Scientist: The target is a cold-shock domain (CSD) protein from Florenciella sp. virus SA2, and the site spans strands, nearby loops and part of a helix. The binder is a nanobody, numbered sequentially rather than by an antibody scheme.

Target: MQELYQVKWFSKKKGYGFVEGKDHNEYFVHHTDIQVENGFRYLKQGELIVGVPEKMENDKVKLARIASPMEGGHLMCEVEKLNSHSRRENREEDDI

Starting binder: EVQLVESGGGLVQAGGSLRLSCVASGIETEKNVGAWYRQPPGNERDWVATIDWYLKPPADSVKGRFTVSRDNAKNTLYLQMNSLEPEDTATYYCWDAYQHIWGQGTLVTVSS

Predicted starting complex, target first:
């Protein structure tokens, strides 16, 4: 059940994106399915995640319960917040 | 304590090569999925390559020029960068999902 998916793209502004499985199919991802307790929920291109495929209408499939592939691990949105506090360069990182 | 320390950055002429290193301490890189990201000046952090993810090649912008590897005996991840272009100028970060951190980064400047 814990298949790996790689994030193809994710829009922080729109709150959604797509990931690719080992079957090379695309899966829809939405920020509300990201299992992060607090903070801004997003995924980064290239990030590896796990999730549960759920059928949608029109033969499309989304991932639910999106989480880190490692037990006890975190998603990049959890770690980037911590790292952004280490320096004052946040402003330039956020503008893009 | 867990740390990732990148090194190997510097000033290089276009067409040149660099090899970046990411030495991990406090955790074994062979048990984790490691990746390289880069942040060009004034831009967001972009994915470069992921080690141990056999389903995906390196990012399109670096395909054929950059190679990722790991030396488990040294607990080190590498990014070999060839045929460098000015657009490759960025701070390069090593990242490991299990460690929940990335290092301070190493600056690569490619001059014309």
């Amino acid at each position: 059940m814990q298949e790996l998916y790689q994030v193809k793209w994710f829009s922080k502004k729109k709150g959604y994106g797509f990931v690719e499985g080992k079957d090379h199919n695309e899966y829809f991802v939405h920020h509300t399915d990201i299992q992060v307790e607090n903070g801004f929920r997003y995924l980064k291109q290239g990030e590896l995640i796990v999730g549960v495929p759920e059928k949608m209408e029109n033969d499309k499939v989304k991932l639910a319960r999106i989480a880190s592939p490692m037990e006890g691990g975190h998603l990049m949105c959890e770690v980037e917040k911590l790292n952004s506090h280490s320096r004052r360069e946040n402003r330039e990182e956020d503008d893009i | 304590e867990v740390q990732l320390v990148e090194s190997g950055g510097g000033l290089v002429q276009a067409g040149g090569s660099l090899r970046l290193s990411c030495v991990a301490s406090g955790i074994e890189t062979e048990k984790n999925v490691g990746a390289w990201y880069r942040q060009p000046p004034g831009n967001e952090r972009d994915w470069v390559a992921t080690i141990d993810w056999y389903l995906k090649p390196p990012a399109d912008s670096v395909k054929g020029r950059f190679t990722v590897s790991r030396d488990n005996a040294k607990n080190t991840l590498y990014l070999q960068m060839n045929s460098l272009e000015p657009e490759d100028t960025a701070t390069y970060y090593c990242w490991d999902a299990y460690q929940h951190i990335w290092g301070q980064g190493t600056l690569v400047t490619v001059s014309s």

How do they meet?

Colleague: All the structures and outcomes here are computed, not measured. The binder's framework residues Y37, R45 and W47 meet the target's K44 to E47 stretch. CDR1 and CDR2 reach target L48, while CDR3 lies against target M70, H74 and M76.

Scientist: What does K56I do? This CDR2 lysine only grazes target Q6.

Colleague: It is predicted to destabilize the complex. No reliable pose emerges, and the lysine's faint contact doesn't explain why.

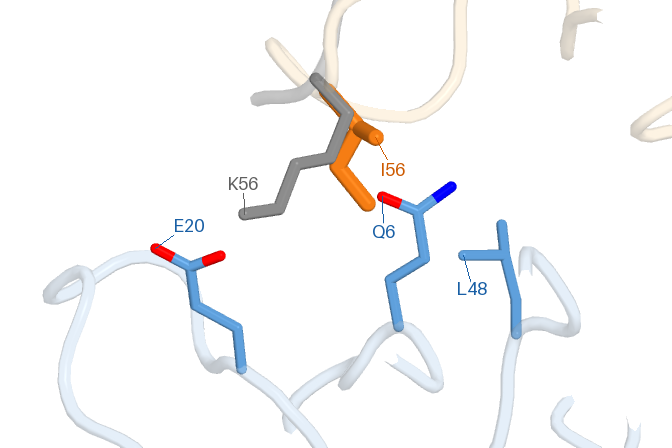
K56I overlaid on the earlier pose, with the old side chain gray, the new one orange and target Q6, E20 and L48 blue. Throughout, dashed lines are the polar contacts of just the one model drawn; the text goes by what most predictions agree on, which may be fewer bonds.

Scientist: And W95Y in CDR3, where tryptophan rests on target M76?

Colleague: Predicted binding is weaker, and the binder's placement becomes uncertain. The smaller, more polar tyrosine may cover the methionine less well.

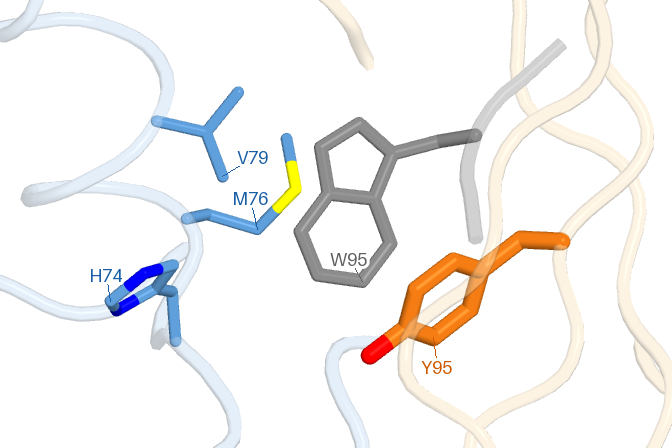
W95Y with target H74, M76 and V79.

Scientist: CDR3's H100 touches target G73 and H74 and hydrogen-bonds to the H74 backbone. What about H100W?

Colleague: The variant has weaker predicted binding, with no dependable pose. Tryptophan may be too bulky so close to the target's backbone.

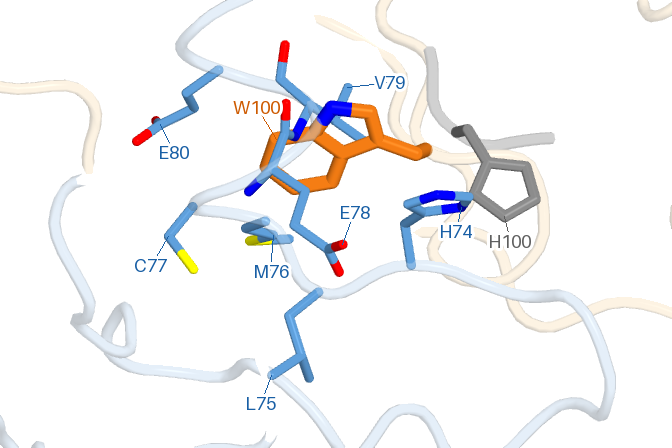
H100W overlaid on the earlier pose, with target H74 through E80.

Scientist: Back at the lysine that grazes target Q6, how does K56Y fare?

Colleague: It is predicted to destabilize the complex and leaves the pose unresolved. Both replacements remove a flexible, charged side chain, which might suit this peripheral spot. The starting design remains the running best.

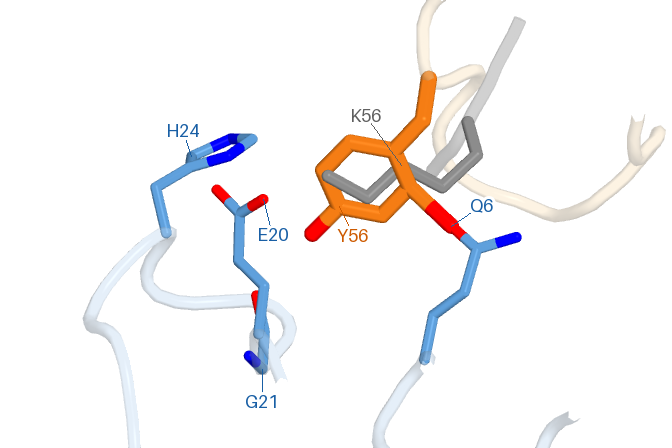
K56Y with target Q6, E20, G21 and H24.

Scientist: What about A97Y/Y98V in CDR3? A97 has no steady contact, and Y98 lies against target M70.

Colleague: Predicted binding is stronger, so this becomes the running best. Y97 hydrogen-bonds to the backbone of target L48 and presses against L48 and P69, while V98 only brushes M70. The pose shifts, and binder T50 and D52 replace V33 and W53 against target L48. The new tyrosine plausibly supplies an anchor, but neither mutation is seen alone.

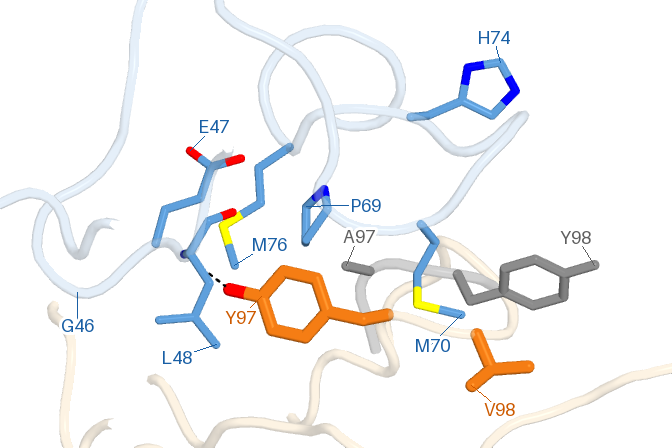
A97Y/Y98V with target residues including L48, P69 and M70.

Scientist: On that design, what does P57T do? The CDR2 proline makes no lasting target contact.

Colleague: It is predicted to stabilize the complex and is carried forward. T57 just reaches target Q6, binder E30 gains contact with target M70, and binder D52 leaves target L48. With so little direct contact, the benefit may come from freeing the backbone from proline's constraint.

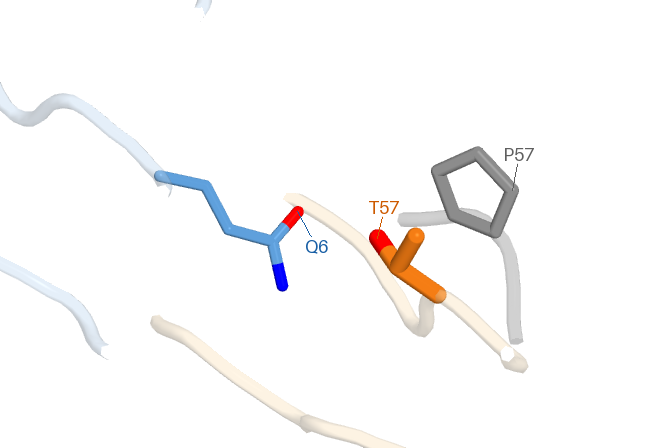
P57T with target Q6.

Scientist: CDR2's Y54 sits against target L4 and K22. What happens with Y54F?

Colleague: Predicted binding is much weaker. Phenylalanine touches the same residues, but the pose shifts. That suggests the hydroxyl matters, though the contacts don't show how.

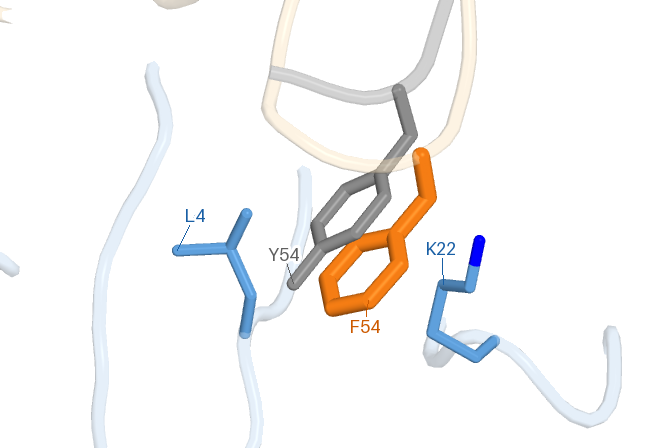
Y54F with target L4 and K22.

Scientist: And T50D/W95T? In CDR2, T50 hydrogen-bonds to the backbone of target G46 and touches L48, while binder W95 now covers target M76 and V79.

Colleague: The pair is predicted to destabilize the complex greatly, and no reliable pose remains. A charge beside leucine and the loss of a broad ring against the helix could both be costly, but their effects can't be separated.

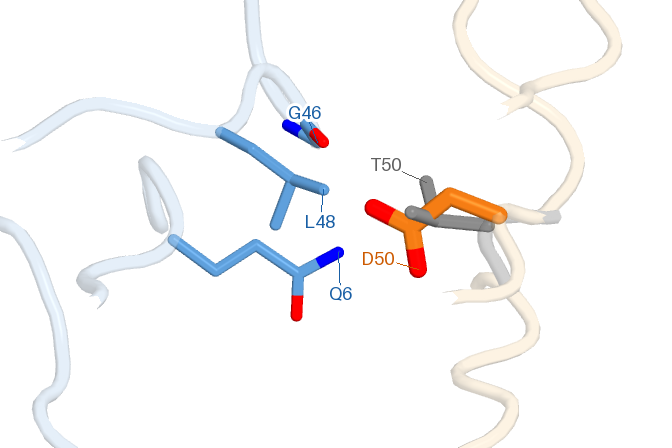
T50D overlaid on the earlier pose, with target Q6, G46 and L48.

Scientist: T50P/Y54R changes that threonine by target G46 and L48, plus the tyrosine on target L4 and K22. What follows?

Colleague: Far weaker predicted binding, without a clear placement. Proline lacks both threonine's hydroxyl and its backbone NH, and arginine may repel target K22. Either could contribute.

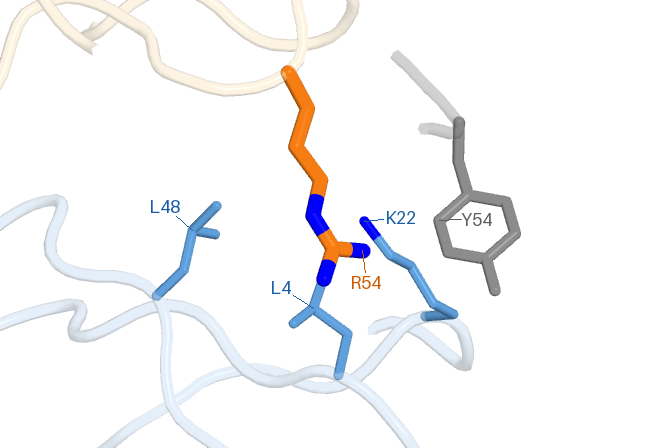
Y54R overlaid on the earlier pose, with target L4, K22 and L48.

Scientist: How about D52N/Y54M? Both original CDR2 residues touch target L4, and Y54 also meets K22.

Colleague: This variant is predicted to destabilize the complex severely. Its pose is uncertain too. Losing the aromatic ring, or the negative charge in a loop near target K22, might be responsible.

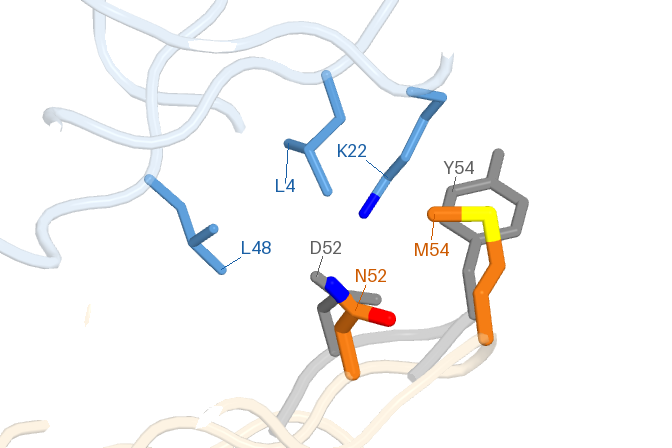
D52N/Y54M overlaid on the earlier pose, with target L4, K22 and L48.

Scientist: What of V33F/Y54W? CDR1's V33 now contacts target M70, and Y54 lies on target L4 and K22.

Colleague: Predicted binding is weaker. W54 keeps the tyrosine's partners, while F33 meets target L4 and L48 instead of M70. Binder D52 gains target L48, but binder E30 and Y97 both lose M70. Uncovering that methionine may outweigh the new packing, though neither mutation can be singled out.

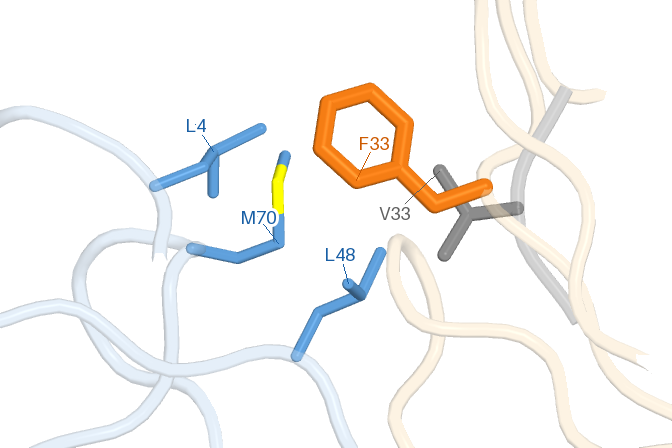
V33F with target L4, L48 and M70.

Scientist: And D52F alone, replacing the aspartate against target L4?

Colleague: It is predicted to destabilize the complex greatly, with no trustworthy pose. Phenylalanine generally suits a leucine neighbour, but here its bulk may disturb the arrangement of CDR2.

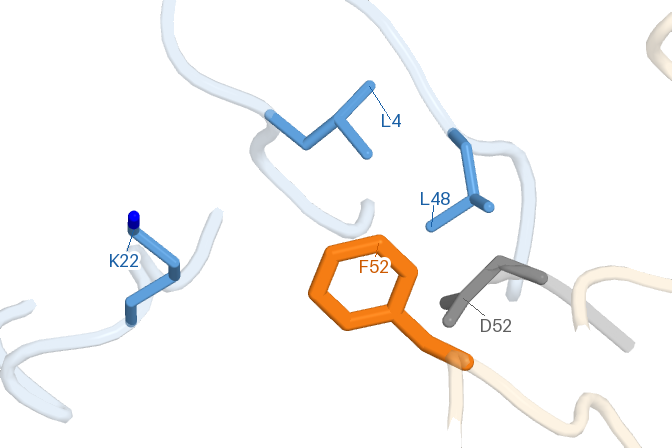
D52F with target L4, K22 and L48.

Scientist: What does H100A do? In the running best, the histidine rests against target G73 and H74.

Colleague: Predicted binding is much stronger, making this the new running best. A100 keeps only the contact with target H74. The histidine's starting hydrogen bond is already absent, so trimming it may relieve crowding at little cost. That also fits the tryptophan result at this position.

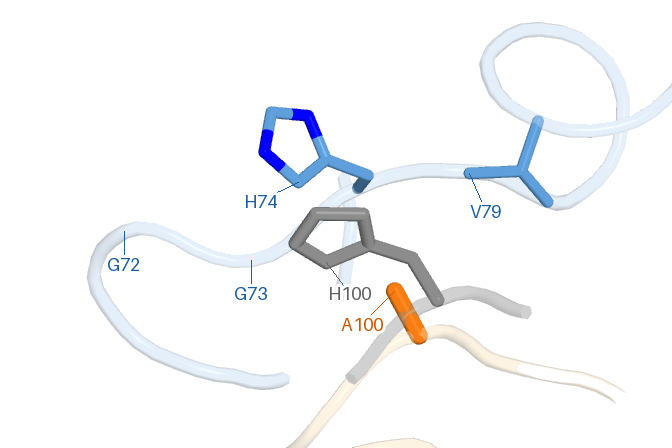
H100A with target G72, G73, H74 and V79.

Scientist: With A100 in place, how does D52F fare? The aspartate still touches target L4.

Colleague: Against the new running best, predicted binding is weaker. F52 contacts target L4 and L48, and binder T57 hydrogen-bonds to target Q6. However, binder W53 loses target L4 and M70, and Y54 loses L4. The new ring seems to displace its aromatic neighbours.

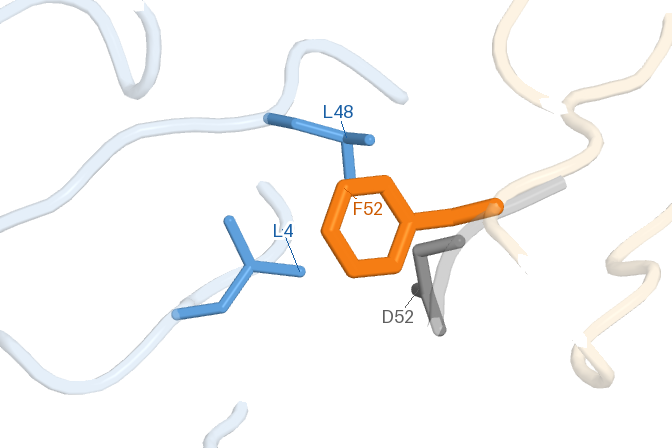
D52F with target L4 and L48.

Scientist: What about Y54G/T57N? Y54 lies on target L4 and K22, and T57 skims target Q6.

Colleague: Together they are predicted to destabilize the complex. Neither new residue holds a steady contact, and the pose shifts. Binder W53 picks up target K22 and L48, but T50 loses its hydrogen bond to target Q6 and its L48 contact, and D52 leaves L4. Binder K56 also comes close to target K8. Lost packing and repulsion between the lysines probably both count.

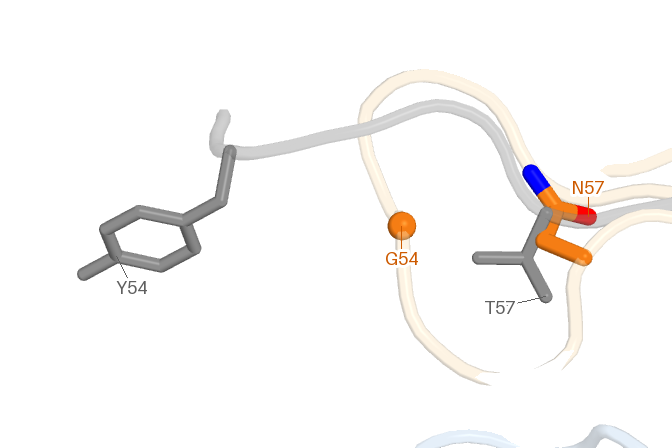
Y54G/T57N with the old binder overlaid on the new pose and no target residue near enough to draw.

Scientist: CDR2's L55 has no steady target contact. What does L55W change?

Colleague: Predicted binding is about the same, so the mutation isn't kept. W55 reaches target K22 and H24, but contact with these polar residues may be too exposed to add much.

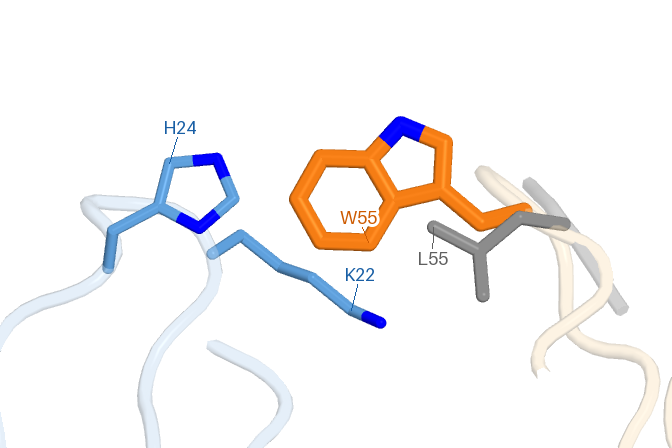
L55W with target K22 and H24.

Scientist: And T29P/L55W, which adds a CDR1 mutation? Neither original residue steadily touches the target.

Colleague: The pair leaves predicted binding essentially unchanged, and the running best stands. P29 makes no lasting contact, and W55 touches target K22. Both positions appear peripheral.

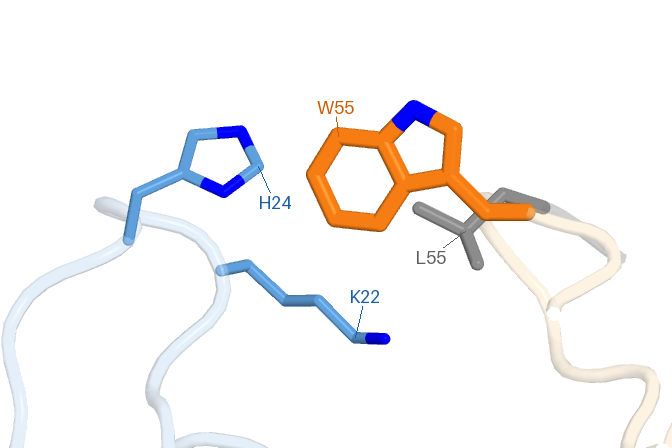
L55W in the paired variant, with target K22 and H24.

Scientist: Which design comes out best overall?

Colleague: The one carrying P57T/A97Y/Y98V/H100A. Its predicted binding is much stronger than the starting design's, and its interface is modelled with confidence.

Final binder: EVQLVESGGGLVQAGGSLRLSCVASGIETEKNVGAWYRQPPGNERDWVATIDWYLKTPADSVKGRFTVSRDNAKNTLYLQMNSLEPEDTATYYCWDYVQAIWGQGTLVTVSS

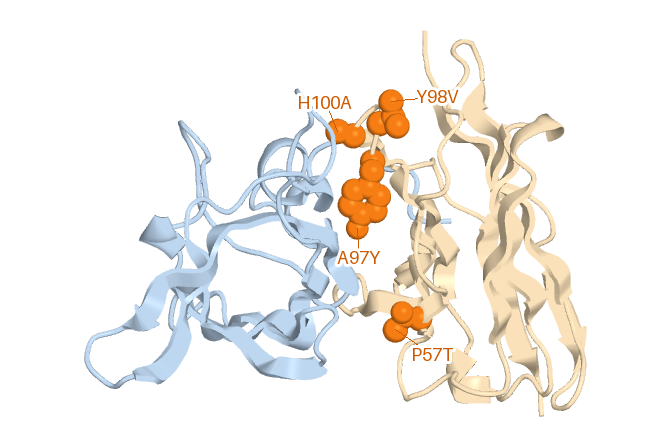
The final complex, with the target pale blue, the binder pale orange and side chains that differ from the start as orange spheres.

Scientist: So what does this target want from a binder?

Colleague: The predictions favor aromatic cover for its hydrophobic side chains, together with hydrogen bonds to its backbone. In the framework, Y37 bonds to the backbone of target Q45 and E47, the R45 backbone bonds to target K44, W47 lies over target Q6, Q45 and G46, and W102 meets target M76. No variant tests those positions.

In CDR3, they favor tryptophan at 95 against target M76 and V79, tyrosine at 97 on target L48, P69 and M70 paired with valine at 98, and a small side chain at 100 beside target H74.

In CDR2, they favor aspartate at 52 by target L4, tyrosine at 54 against L4 and K22, lysine at 56, and threonine over proline at 57. Binder W53 spans target L4 and M70, and T50 hydrogen-bonds to target Q6 and the G46 backbone, though T50 is only ever changed alongside another residue.

They argue against bulky rings at binder positions 52 and 100, shrinking W95, and replacing Y54 even with phenylalanine. Extra contacts bring no predicted gain when they sit at the rim or displace existing packing on target L4 and M70.